# Nanobody mutants against a Lactobacillales ASCH domain-containing protein

Target sequence: MQNSQAPETCEAWAFGDSKEMADELSGLVLEGLKTATSSAFEVYQVENEPIPTEGSYSIILDGNQEAVGIIQIQKVTTCAFNQVTEELAIAEGEGDRTLEYWRRVHEEFFRRHLATYGLSFNEEMLIVCEQFELVYAA

Starting nanobody, numbered sequentially along the chain: QVQLQESGGGLVQAGGSLRLSCAASGTIYEIILMGWYRQAPGKEREFVATISEDGTPLYADSVKGRFTISRDNAKNTVYLQMNSLKPEDTAVYYCAVLFLAELVLLYWGQGTQVTVSS

All structures and effects on binding described here are computed predictions that no experiment has tested.

## CDR2 and the end of CDR3

The first mutant combines D54G, L58N and L106D in the nanobody. D54 has no stable contact, L58 rests against target E133, and L106 lies on target Y57 while its backbone hydrogen-bonds to that of target E8. The mutant ranks far worse than the starting design, which remains the incumbent, or best design so far. No reliable complex is predicted, perhaps because D106 trades a hydrophobic contact for a negative charge near E8.

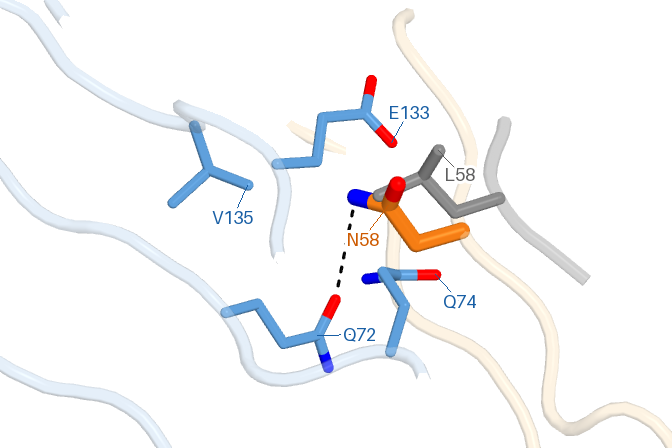
L58N beside target Q72, Q74, E133 and V135, with the old side chain in gray, the new one in orange and target residues in blue. Here and below, any dashes link polar atoms that lie close in one sampled model; the text counts only contacts that most of the models share.

L58F, L105Y and L106V replace the same two leucines and a third, L105, which touches target P7. Predicted affinity is much lower, and the binding mode becomes uncertain. The aromatic rings may fit poorly, or valine may be too short to cover target Y57.

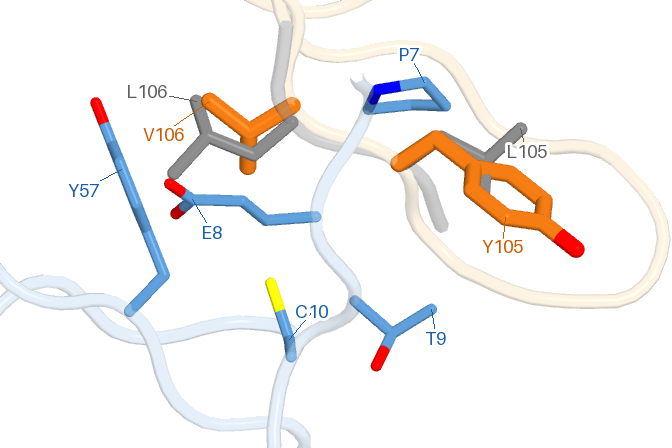
L106V and L105Y with target P7, E8, T9, C10 and Y57.

## CDR1, CDR3 and the target's hydrophobic surface

I32W and Y107W enlarge the residues that meet target Y136 and P7, respectively. This pair ranks far worse and yields no dependable model of the complex. Either tryptophan could be too bulky for its site.

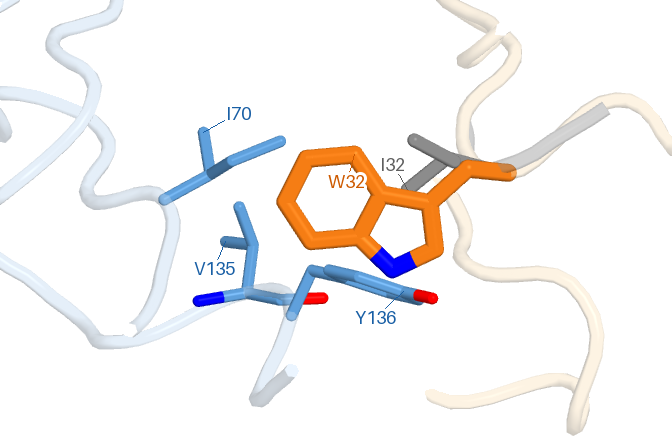
I32W, overlaid on the earlier design's pose, with target I70, V135 and Y136.

Next, L58H alters the contact with target E133, while L98A shortens a CDR3 leucine lying against target Y57 and I70. Predicted affinity falls sharply, with no convincing placement of the nanobody. Alanine probably leaves a gap over that hydrophobic pair, although the histidine may also contribute.

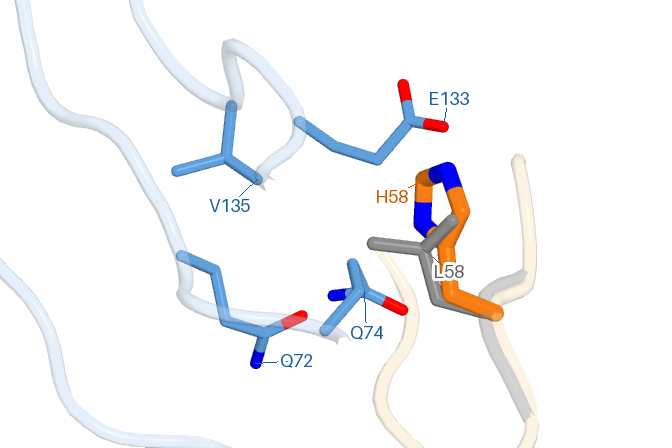
L58H, overlaid on the earlier design's pose, with target Q72, Q74, E133 and V135.

L33Y, L58Y and Y107Q change the residue touching target Y57 and V135, along with those touching target E133 and P7. The mutant ranks far below the incumbent and lacks a well-defined binding mode. Tyrosine may crowd position 33 or 58, and glutamine gives up an aromatic ring that suits proline.

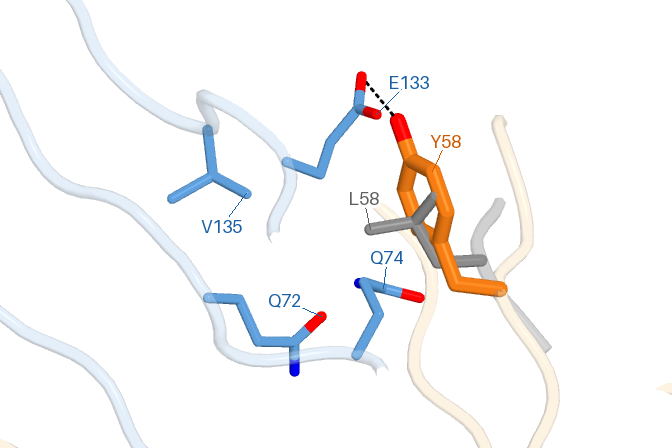
L58Y with target Q72, Q74, E133 and V135.

L98M revisits the contact with target Y57 and I70, accompanied by L103N at a leucine that only grazes target T9. The ranking is essentially unchanged, and the incumbent stays. M98 keeps both partners, while N103 makes no lasting contact. A flexible hydrophobic side chain of similar size can apparently stand in for L98.

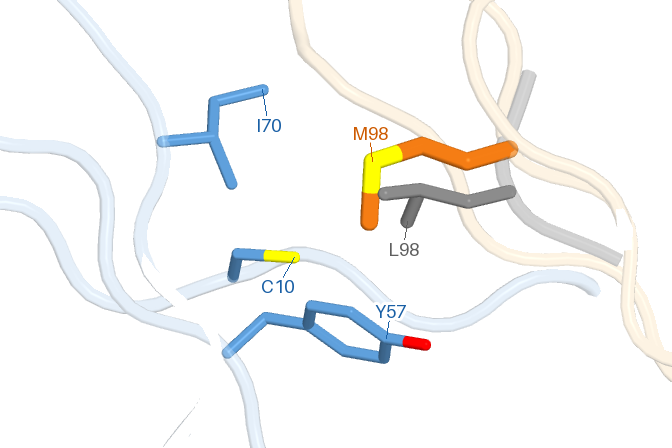
L98M with target C10, Y57 and I70.

L33V trims the side chain against target Y57 and V135, and F99R replaces a phenylalanine with no stable target contact. This mutant ranks better and becomes the incumbent. V33 retains both partners, and R99 stays clear of the target.

Elsewhere, nanobody R45 gains a salt bridge to target E8, L58 reaches target Q72, and F47 shifts from target Q72 to E54, while Y37 loses its hydrogen bond to target Y57. The smaller valine may let the nanobody settle differently, and arginine may complement this acidic target, but their effects cannot be separated.

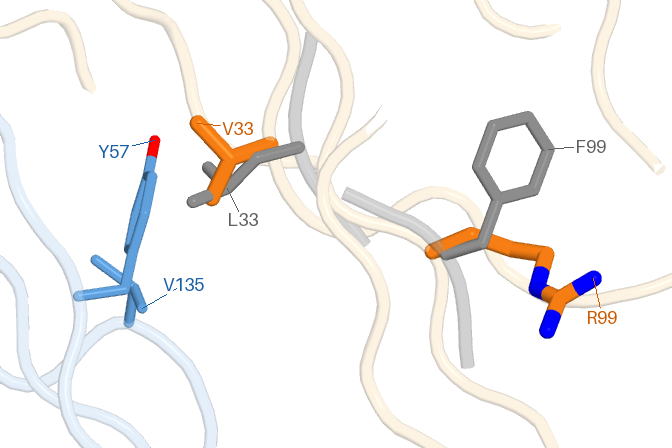
L33V and F99R with target Y57 and V135.

E30F and V33F place rings in CDR1, where E30 brushes target Y136 and V33 meets target Y57 and V135. Predicted affinity is far lower, and no trustworthy complex emerges. Together with the L33Y mutant, this suggests that position 33 has little room for a ring.

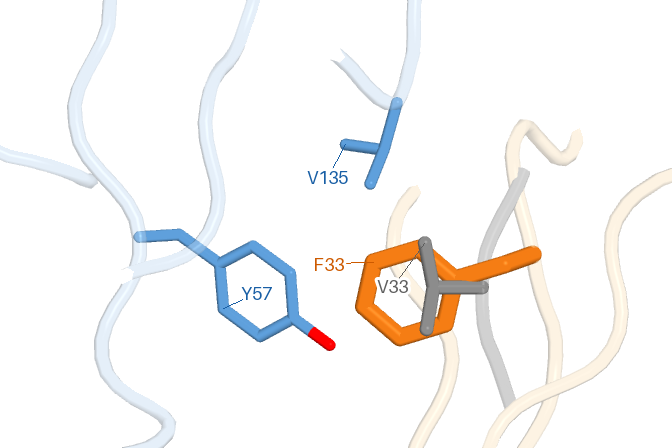
V33F with target Y57 and V135.

L58V, L98K and L100F replace three leucines. In the incumbent, L58 touches target Q72, Q74 and E133, L98 touches target Y57, and L100 touches target Y136. The combination ranks far worse, leaving the nanobody's position unresolved. A plausible cause is the cost of burying the charge of K98 against a hydrophobic surface.

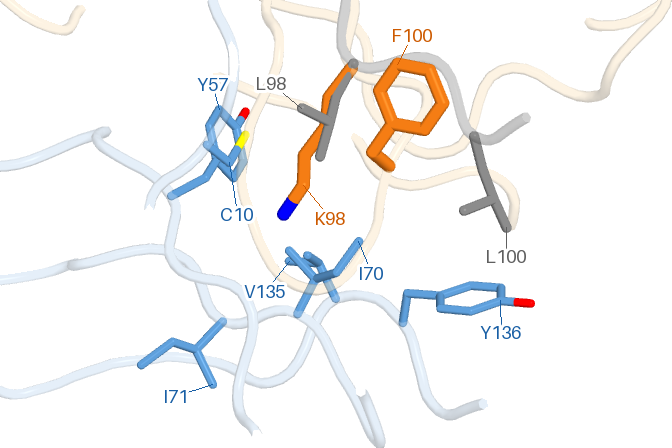
L98K and L100F, overlaid on the earlier design's pose, with target C10, Y57, I70, I71, V135 and Y136.

S52T, L100V and L103E come next. Of the old residues, only L100 has a steady partner, target Y136. Predicted affinity is higher, and all three mutations are carried forward. V100 touches target I70 as well as Y136, T52 lightly meets target V135, and E103 makes no stable contact. The gain may reflect a closer hydrophobic fit of the two β-branched residues, though neither is tested alone.

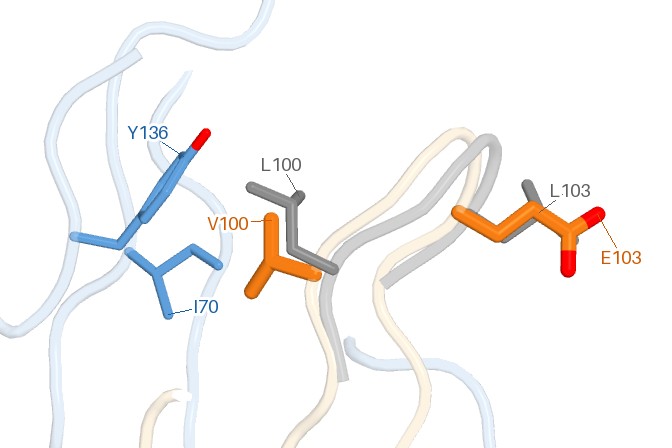
L100V and L103E with target I70 and Y136.

L98P and V100M alter neighboring contacts, the first with target Y57 and I70 and the second with target I70 and Y136. The mutant falls far behind the incumbent, with no credible binding geometry. Proline is the likelier problem, since it restricts the backbone at the base of CDR3 and removes leucine's reach.

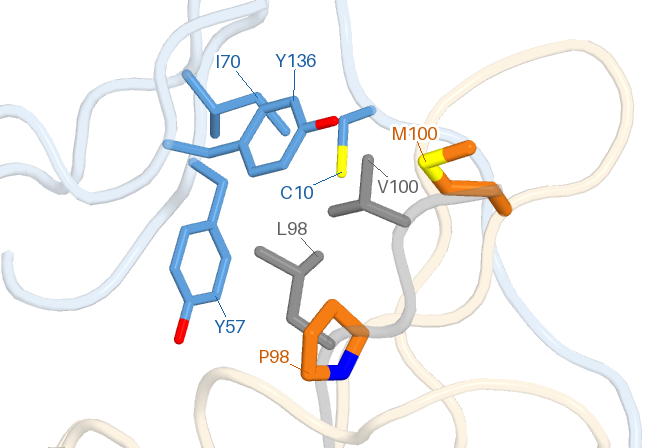
V100M and L98P, overlaid on the earlier design's pose, with target C10, Y57, I70 and Y136.

## CDR2 and the target surface around Q72, Q74 and E133

E30G, I32V, T56R and L58S span CDR1 and CDR2. E30 now has no stable partner, I32 rests on target Y136, T56 skims target E133, and L58 lies against target Q72 and Q74. The mutant ranks better and takes over as the incumbent.

R56 forms a salt bridge with target E133, and S58 hydrogen-bonds to target Q74 and E133. V32 keeps target Y136, G30 makes no contact, and nanobody V104 loses touch with target C10. Matching a polar patch with a positive charge and a small hydroxyl probably helps, although the credit belongs to the four mutations as a set.

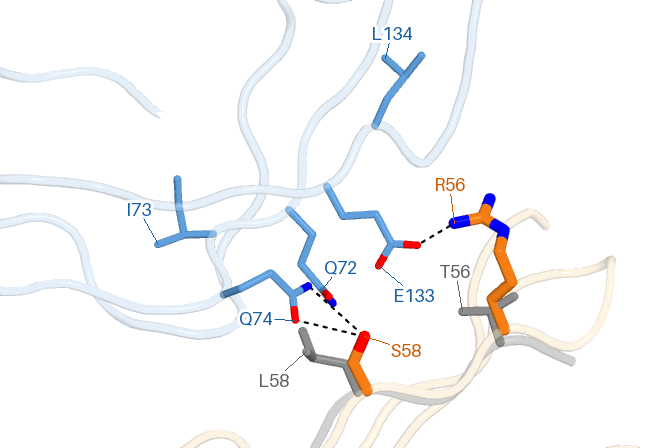
L58S and T56R with target Q72, I73, Q74, E133 and L134.

V32I, V33S, E53L and S58T follow. V32 touches target Y136, V33 touches target Y57 and V135, E53 has no steady partner, and S58 bonds to target Q74 and E133. Predicted affinity drops steeply, and the complex cannot be modeled with confidence. Isoleucine has already been accommodated at 32, so likelier causes include a polar S33 at a hydrophobic site and the added methyl group of T58.

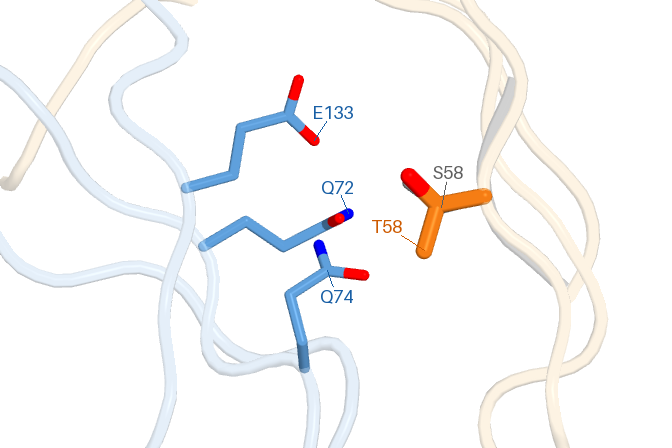
S58T, overlaid on the earlier design's pose, with target Q72, Q74 and E133.

Another mutant joins S58T with V33L, R99K and V100L. It changes the same serine, the noncontacting R99, and the valines that cover target Y57 and V135 (V33) and target I70 and Y136 (V100). It ranks far worse, although a complex is still predicted.

T58 bonds to target E133 but not Q74, L33 loses target V135, L100 loses target I70, and K99 makes no contact. Gains elsewhere, including hydrogen bonds from nanobody Y37 to target Y57 and from R56 to the backbone of target L134, do not compensate. Slightly larger side chains at three interface positions may together spoil the fit.

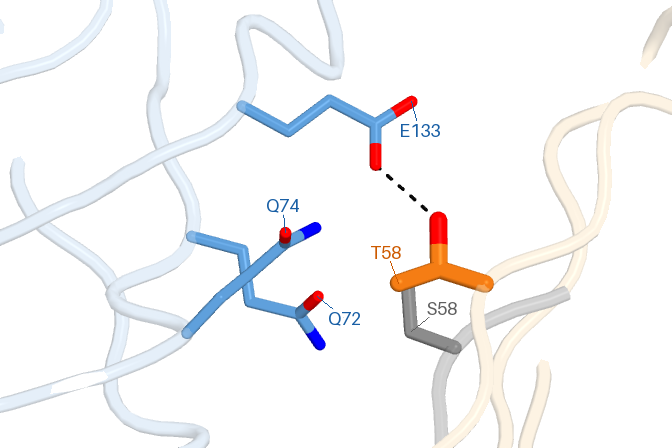
S58T with target Q72, Q74 and E133.

T50Y replaces a threonine hydrogen-bonded to target Q72, and L106F replaces the leucine at target Y57 and E8. Predicted affinity is lower than the incumbent's. F106 preserves the Y57 contact and the backbone bond to E8. Y50 lies against target Q72 and V135 and hydrogen-bonds to target E133, while nanobody R56 loses its salt bridge to that glutamate. Tyrosine may therefore compete with arginine for the same partner.

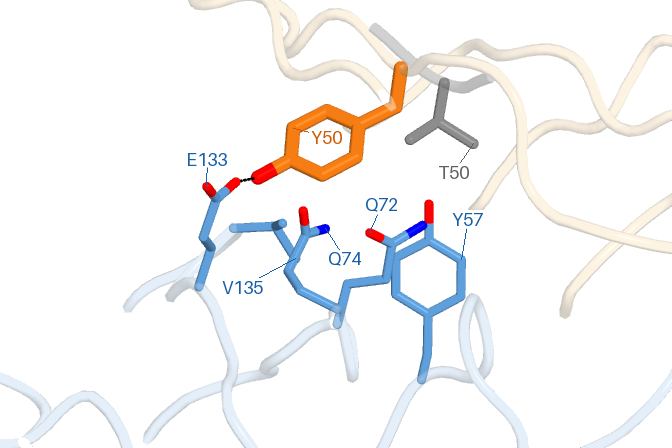
T50Y with target Y57, Q72, Q74, E133 and V135.

T50Y is then paired with V100W, altering the bond to target Q72 and the contact with target I70 and Y136. This mutant ranks about level with the incumbent, which is retained. Y50 again engages target E133, the R56 salt bridge again disappears, and S58 loses its bond to target Q74.

W100 keeps both of valine's partners and extends over target A67, G69 and A138, so position 100 can evidently accommodate a large ring. That broader contact may offset the polar losses, but neither mutation is examined alone.

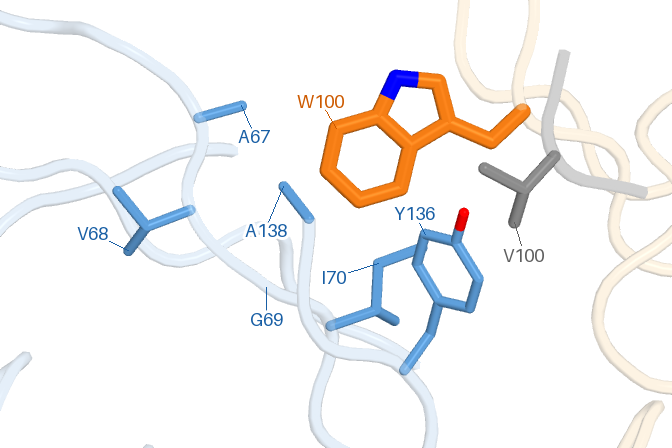
V100W with target A67, V68, G69, I70, Y136 and A138.

## The whole interface

The best design carries E30G, I32V, L33V, S52T, T56R, L58S, F99R, L100V and L103E. It ranks far better than the start, and its interface is predicted with confidence.

Final sequence: QVQLQESGGGLVQAGGSLRLSCAASGTIYGIVVMGWYRQAPGKEREFVATITEDGRPSYADSVKGRFTISRDNAKNTVYLQMNSLKPEDTAVYYCAVLRVAEEVLLYWGQGTQVTVSS

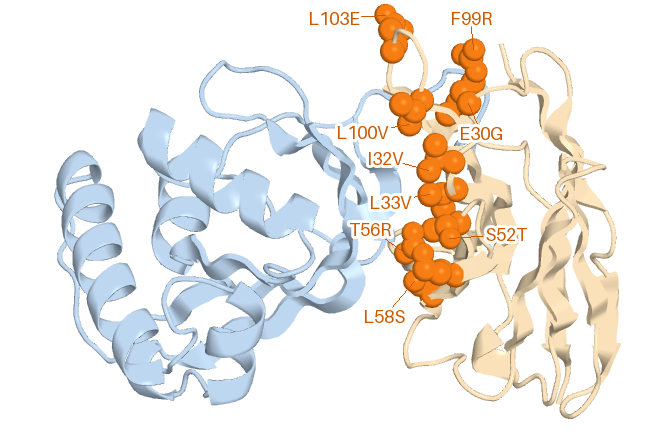
The final complex, with the target in pale blue, the nanobody in pale orange and side chains that differ from the start as orange spheres.

The predictions favor compact hydrophobic side chains over target Y57, I59, I70, V135 and Y136, supplied by nanobody V32, V33, T52, L98, V100 and V104. Position 98 accepts leucine or methionine, and position 100 has room for tryptophan. At target Q72, Q74 and E133, the models prefer small hydroxyl residues and a positive charge, as in nanobody T50, S58 and R56.

Nanobody L105, L106 and Y107 hold the target's N-terminal loop, with L106 also covering target Y57. In the framework, R45 and W108 bond to target E8, while Y37 and F47 meet target G55.

The predictions disfavor rings at nanobody positions 32, 33 and 58, serine at 33, threonine at 58, alanine, lysine or proline at 98, and aspartate or valine at 106. Each appears only alongside other mutations, so these cautions apply most firmly to the combinations tried.